An acidic protein surface poses a chemical problem for an antibody: carboxylates give up water reluctantly, and each one buried needs a hydrogen-bond donor or a positive charge in exchange. The site studied here, on the glycine cleavage system H protein from Bdellovibrionales, combined many such groups with a small isoleucine patch.

Target: MGFHVPEDLYYTKEHEWAQVDENIVTVGLTEFAQDQLGEVVYVDLPEEGQKVTQGQTFGVVESVKAVSDLFAPVSGTVIEVNSSLLDDPSSLNDDPNNDGWLVRIEMDSEKELANLLRAPEYKKLISEK

Starting antibody Fv: VH: EVQLQESGPSLVKPSQTLSLTCSVTGDSITSNGWSWIRKFPGNKLEYMGYIRSNGGTYYHPSLKSRISITRDTSKNQYYLQLNSVTTEDTATYYCARSNYDYWGQGTSVTVSS VL: DIVLTQSPATLSVTPGDSVSLSCRASQSVGKLLHWYQQKSHESPRLLIKYGKTLESGIPSRFSGSGSGTDFTLSINSVETEDFGMYFCQQVQSFPRTFGGGTKLEIK

Computed backbone of the complex, before any changes:
Amino acid sequence: MGFHVPEDLYYTKEHEWAQVDENIVTVGLTEFAQDQLGEVVYVDLPEEGQKVTQGQTFGVVESVKAVSDLFAPVSGTVIEVNSSLLDDPSSLNDDPNNDGWLVRIEMDSEKELANLLRAPEYKKLISEK
Amino acid sequence: EVQLQESGPSLVKPSQTLSLTCSVTGDSITSNGWSWIRKFPGNKLEYMGYIRSNGGTYYHPSLKSRISITRDTSKNQYYLQLNSVTTEDTATYYCARSNYDYWGQGTSVTVSS
Amino acid sequence: DIVLTQSPATLSVTPGDSVSLSCRASQSVGKLLHWYQQKSHESPRLLIKYGKTLESGIPSRFSGSGSGTDFTLSINSVETEDFGMYFCQQVQSFPRTFGGGTKLEIK
């Protein structure tokens, strides 16, 4: 049984998805990532206006099992944060590709997208043990 | 400095194909996304679609059956093709960078027999 | 499609007046709204991005506020070069959509 990996997204090796809508990048955790974490109880997200750098941490997610860093898929400026997750992070588990989005980033350059995985490569990554 | 310039015919007959070129200087078209927007008589702006840095496209659903956006990376140009035009396609056509900070001057296109 | 309704359709003022222009969205766009100025026979000029962020090179008399469905563009002490059309645009979802515009004209 496979995880849902939308073809239209970009992926990090750290299991973040990135939806690219022109210069705006919406970031979340993959279905695989939330399954591995288990029940999420807390998320720490950056402030609007904060700069982020591709491959560096921008936040933290805590589950009943573990604490994990969140890694930026692109460099840019945080323009929106999903504040509903600060009160109730359950959407990260229940609807990771939609309501469970974390941040939106105005990316500095589309050139960094070449460093990300597309769905075939990500599917291969999560199928390897 | 980034500059965009539209070029193409100012008059097209109904049922023909409208073809426009956007020439970009000061930036590489493979580093950003690029959009086409048109303004109808009466000051109504319509987003038509864009081409991503990797060549992928998005088209407005109302235009999807007759629009094509393509590019030539060696010329640093991207293109609008709109098939089967009618008088309703009469507008000023703009190219723009997809963060909307730079726009071309616009080119006026009349569809008339 | 997200409909943006701008009001008023026309606003007549004397240079030196301060004004506010409204843009209302048919559903929430968060902060993902831009404001443009367009003068006759010119291309749109980006003024404000993401609701409140002033674009580089835009005079500080322009400001933006709001989130969700209600947005305001404010011009403090209108100057003669400010007369023209003003449009809002949402960038929350595809297709991108624009408001019908507000014409700022000399009284």

All structures and outcomes were computed, and no affinity was measured. Antibody residues are marked VH or VL and numbered sequentially along each chain; unmarked residues belong to the target.

## Variant 1: VH S31R + VL L32I

VH S31 made a backbone hydrogen bond with E110 and lay against K111, while VL L32 rested on I79. With both substitutions introduced, predicted binding weakened sharply. No reliable bound structure emerged. Arginine may have been repelled by K111, or isoleucine may have fitted poorly, but the effects could not be separated.

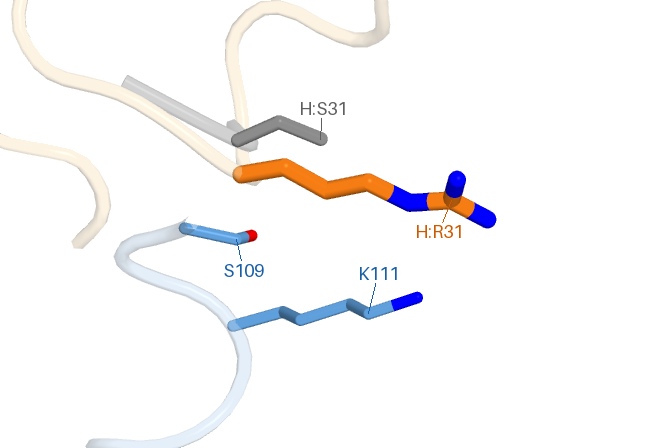
VH S31R near target S109 and K111, with the old side chain gray, the new one orange and target residues blue. These views use one predicted model apiece and draw its polar contacts as dashes; the text goes by what most predictions agree on, which may be fewer bonds.

## Variant 2: VL L32D

This substitution replaced the same leucine, which touched I79. Modeling suggested that the antibody lost much of its affinity. The complex could not be placed with confidence, probably because aspartate brought a negative charge to a nonpolar contact on an already acidic surface.

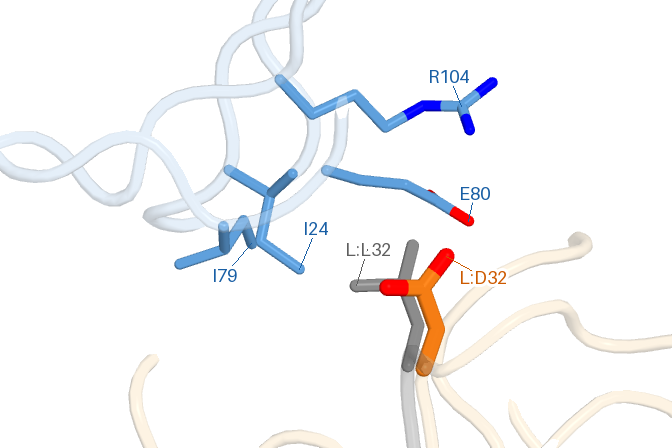
VL L32D laid onto the earlier design's pose, with target I24, I79, E80 and R104.

## Variant 3: VH S53G

VH S53, in CDR-H2, lay against E110 and hydrogen-bonded to it through both backbone and hydroxyl. Under S53G, the predicted interface became stronger, and this became the best design so far. Glycine kept the backbone bond, and VL R96 gained close contact with E22. Removing the side chain may have let the loop settle more comfortably around E110.

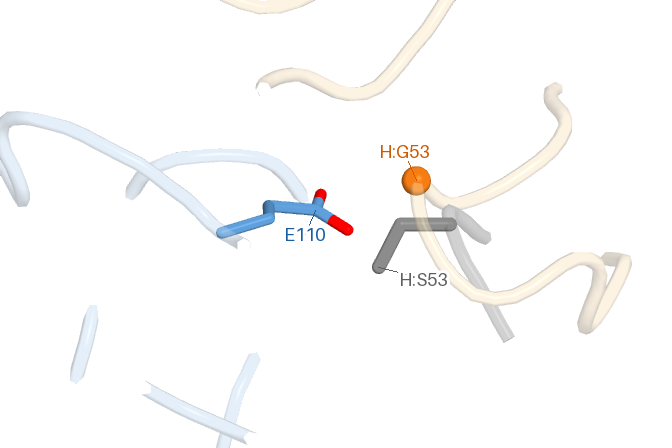
VH S53G beside target E110.

## Variant 4: VH S35H

VH S35 hydrogen-bonded to E22. With histidine introduced, predicted binding weakened greatly. The ring touched E22 without bonding to it. VH N99 gained a hydrogen bond to E106, but VH S98 lost contact with E22 and VL Y50 lost its bond to N23. Histidine was probably too large for the crowded pocket around E22.

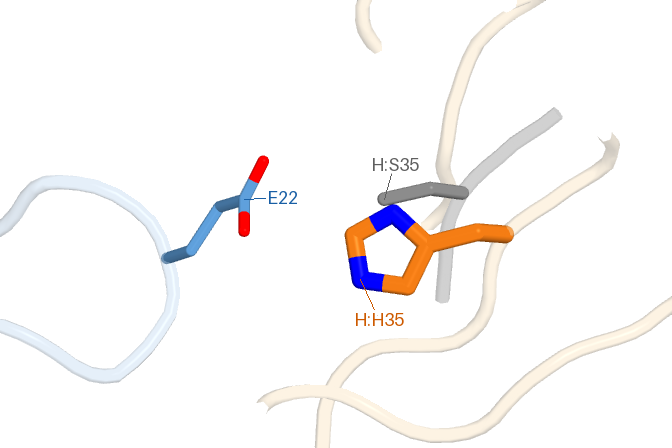
VH S35H beside target E22.

## Variant 5: VL Y50F

VL Y50, in CDR-L2, hydrogen-bonded to N23 and E106 and covered I24, I79 and E106. Modeling suggested that the antibody retained its affinity, and the tyrosine was kept. Phenylalanine lost the hydrogen bonds but preserved the packing, implying that the ring mattered more than the hydroxyl.

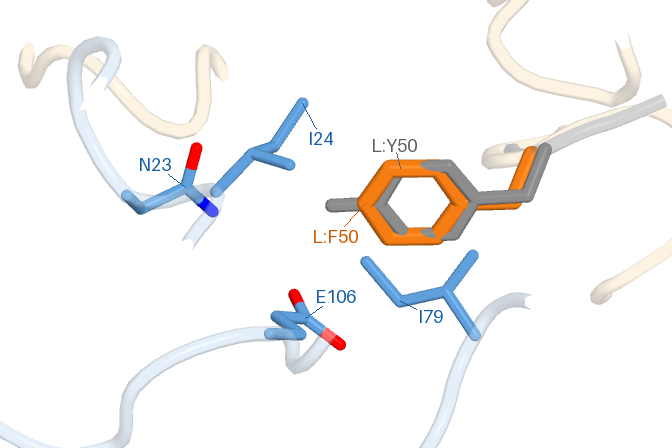
VL Y50F with target N23, I24, I79 and E106.

## Variant 6: VH G53Q

VH G53 held E110 through its backbone alone. Under G53Q, the predicted interface became much weaker. Glutamine kept that bond, pressed against E110 and bonded to its backbone, but the close contact of VL R96 with E22 disappeared. Together with the serine result, this suggested that bulk here disturbed the wider fit.

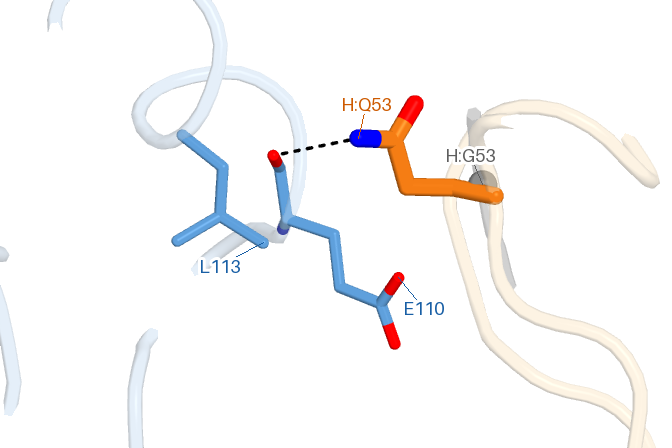
VH G53Q with target E110 and L113.

## Variant 7: VH N54I

In the best design so far, VH N54 only grazed Y10 and E110. With isoleucine introduced, predicted binding weakened. The new residue contacted Y10, E110 and L113 and made a backbone hydrogen bond to E110. These gains did not explain the decline, although a branched, nonpolar side chain may have suited the loop poorly.

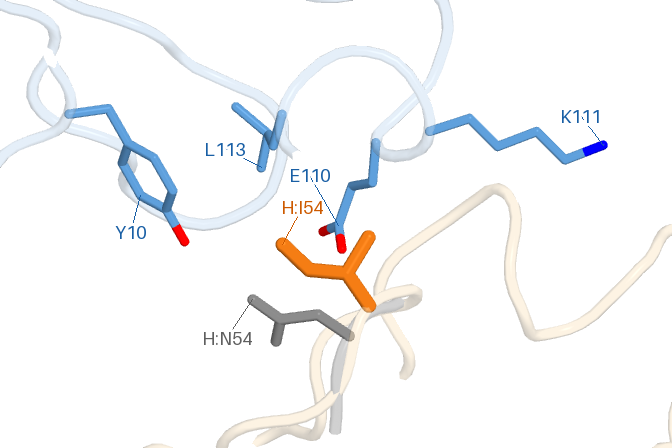
VH N54I with target Y10, E110, K111 and L113.

## Variant 8: VH Y50I + VH S98L

VH Y50 and VH S98 both lay against E22, and the tyrosine also bonded to its backbone. Modeling suggested a large loss of affinity. No dependable binding geometry was found. Surrounding a carboxylate with aliphatic side chains was a plausible cause, though neither substitution was tested alone.

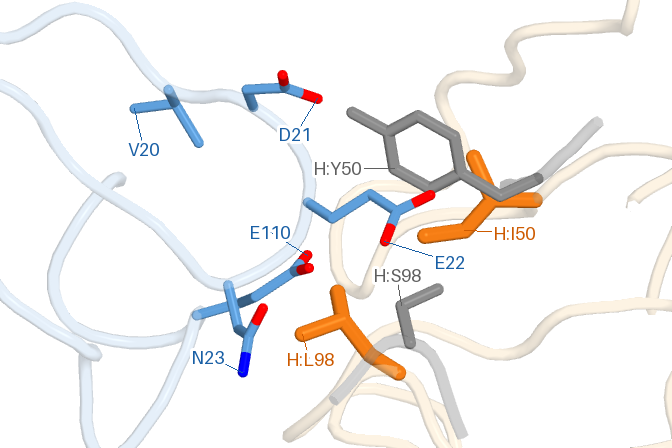
VH Y50I + VH S98L with target V20, D21, E22, N23 and E110.

## Variant 9: VH S28Q

VH S28, in CDR-H1, had no persistent contact with the target. Under S28Q, the predicted interface became neither stronger nor weaker, and the substitution was not retained. Glutamine reached K111 with a hydrogen bond, which probably offered little over hydration at the edge of the site.

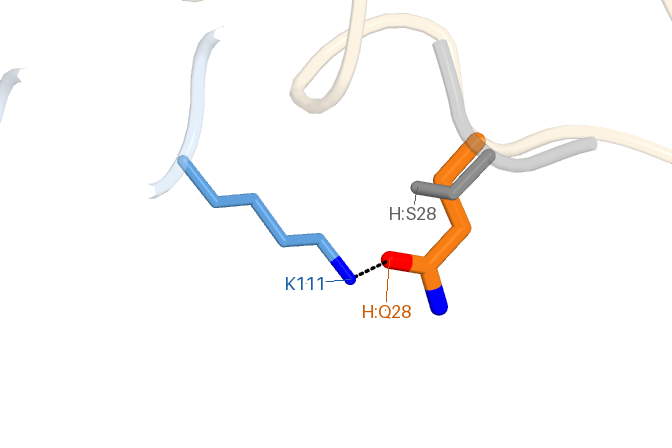
VH S28Q beside target K111.

## Variant 10: VH Y50K

The tyrosine that flanked E22 and bonded to its backbone was now replaced alone. With lysine introduced, predicted binding weakened severely. The antibody had no well-defined position on the target. A complementary charge apparently could not stand in for a rigid aromatic wall beside E22.

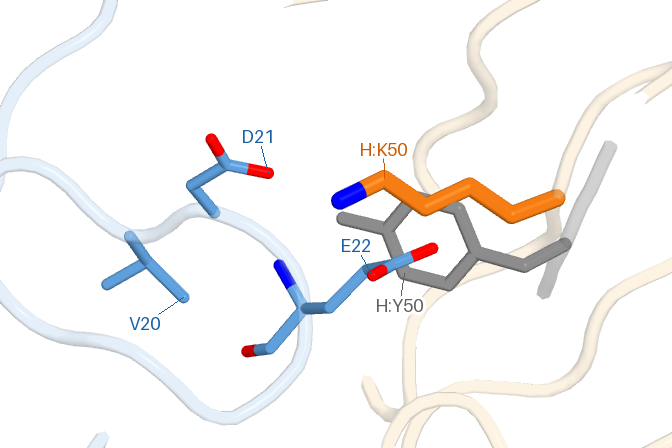
VH Y50K with target V20, D21 and E22.

## Variant 11: VH N32H + VL F94Q

VH N32 made only marginal contact with D108 and E110, and VL F94, in CDR-L3, lay against D21 and E22. Modeling suggested that the antibody gained affinity, and both substitutions were carried forward. Histidine hydrogen-bonded to the D108 backbone, while glutamine touched and hydrogen-bonded to D21. Each supplied a polar partner to an acidic loop, so either or both could have been responsible.

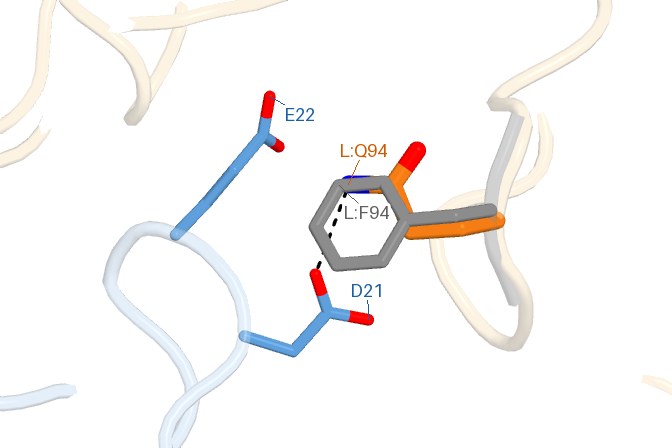
VL F94Q with target D21 and E22.

## Variant 12: VH S31G + VH Y50F

VH S31 bonded to the E110 backbone and to K111, while VH Y50 still flanked E22 and bonded to its backbone. Under this pair, the predicted interface was about as strong as before, and neither substitution was kept.

Glycine preserved the backbone bond and phenylalanine the contact with E22. The bonds from both hydroxyls were lost, as were those from VH S35 to E22 and VH N54 to Y10, while VH R52 gained contact with E110. The backbone at VH 31 and the ring at VH 50 thus appeared to be the useful parts.

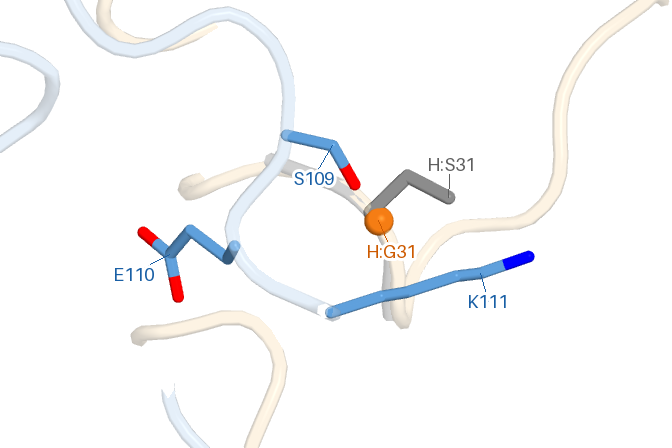
VH S31G with target S109, E110 and K111.

## Variant 13: VH Y50L + VL R96Y

Alongside VH Y50 at E22, VL R96 formed salt bridges with D21 and E22 and bonded to the D21 backbone. With both replaced, predicted binding weakened greatly.

Leucine still touched E22, and the new tyrosine touched both acids and bonded to D21. VH R52 gained a salt bridge to E110 but released the V20 backbone, and E22 lost its bond to VH S35 and its packing with VH Y100. Loss of the positive charge, the VH 50 ring, or both probably accounted for the result.

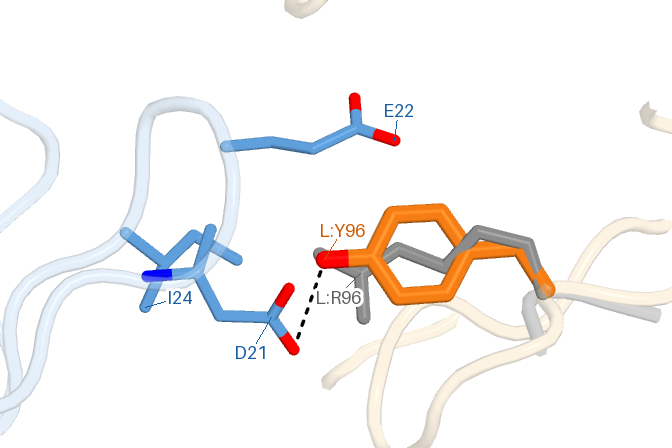
VL R96Y with target D21, E22 and I24.

## Variant 14: VH R52I + VH Y100N

VH R52 touched V20 and bonded to its backbone, and VH Y100, in CDR-H3, touched and bonded to E22. Modeling suggested that the antibody lost much of its affinity.

Isoleucine contacted E110 instead, and asparagine made no lasting contact. VH Y50 gained a bond to D21, but the contacts of VH H32 with D108, VH S35 with E22 and VL L32 with I24 were lost. Removing donors from the V20–E22 stretch probably loosened the whole interface, although the share of each substitution was unknown.

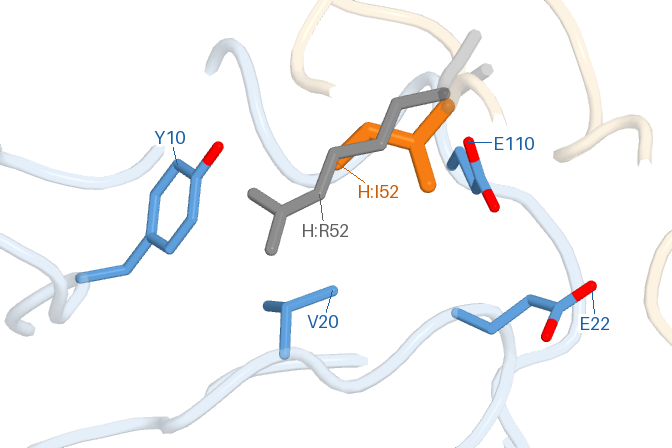
VH R52I with target Y10, V20, E22 and E110.

## Variant 15: VH N54S

In the best design so far, VH N54 hydrogen-bonded to Y10. Under N54S, the predicted interface was essentially unchanged in strength, and asparagine was kept. Serine lost the bond and only brushed E110. The position seemed to accept a small polar residue, unlike isoleucine, without needing the bond to Y10.

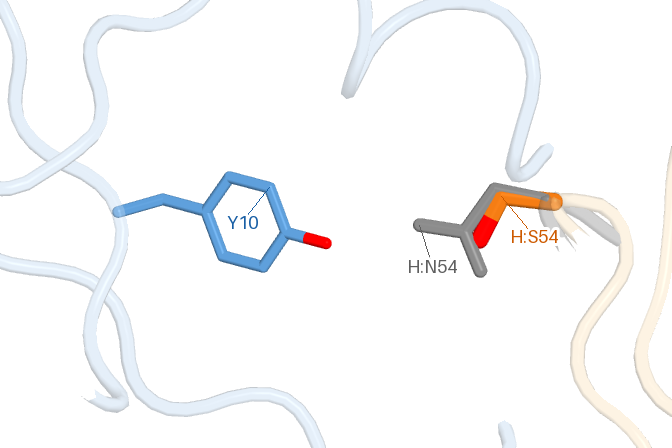
VH N54S near target Y10.

## What the predictions favored

The best design overall was variant 11, carrying VH N32H + VH S53G + VL F94Q. Its predicted binding was far better than that of the starting antibody, and its interface was modeled with confidence.

Final antibody Fv: VH: EVQLQESGPSLVKPSQTLSLTCSVTGDSITSHGWSWIRKFPGNKLEYMGYIRGNGGTYYHPSLKSRISITRDTSKNQYYLQLNSVTTEDTATYYCARSNYDYWGQGTSVTVSS VL: DIVLTQSPATLSVTPGDSVSLSCRASQSVGKLLHWYQQKSHESPRLLIKYGKTLESGIPSRFSGSGSGTDFTLSINSVETEDFGMYFCQQVQSQPRTFGGGTKLEIK

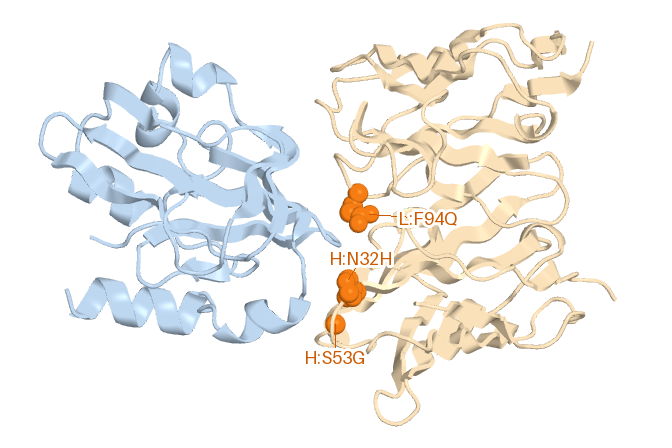
The final complex, with the target pale blue, the antibody pale orange and side chains that differ from the start as orange spheres.

The predictions favored a snug, polar pocket for E22, formed by VH S35, Y47, Y50, S98 and Y100 with the positive charge of VL R96. VH R52 held the neighboring V20 backbone. VH 35 was best left small, and VH 50 aromatic. At E110, the favored arrangement used backbone bonds from VH 31, 33 and 53, with glycine at 53 and a small polar residue at 54. Donors at VH 32 and VL 94, facing D108 and D21, were favored as a pair.

The I24 and I79 patch suited leucine at VL 32 and an aromatic ring at VL 50, with VL K31 and K49 pairing with E48 and E106 nearby. The predictions argued against a negative charge on that patch, bulk at VH 35, 53 or 54, and combinations that stripped rings or donors from around E22. Extra contacts alone did not ensure better predicted binding.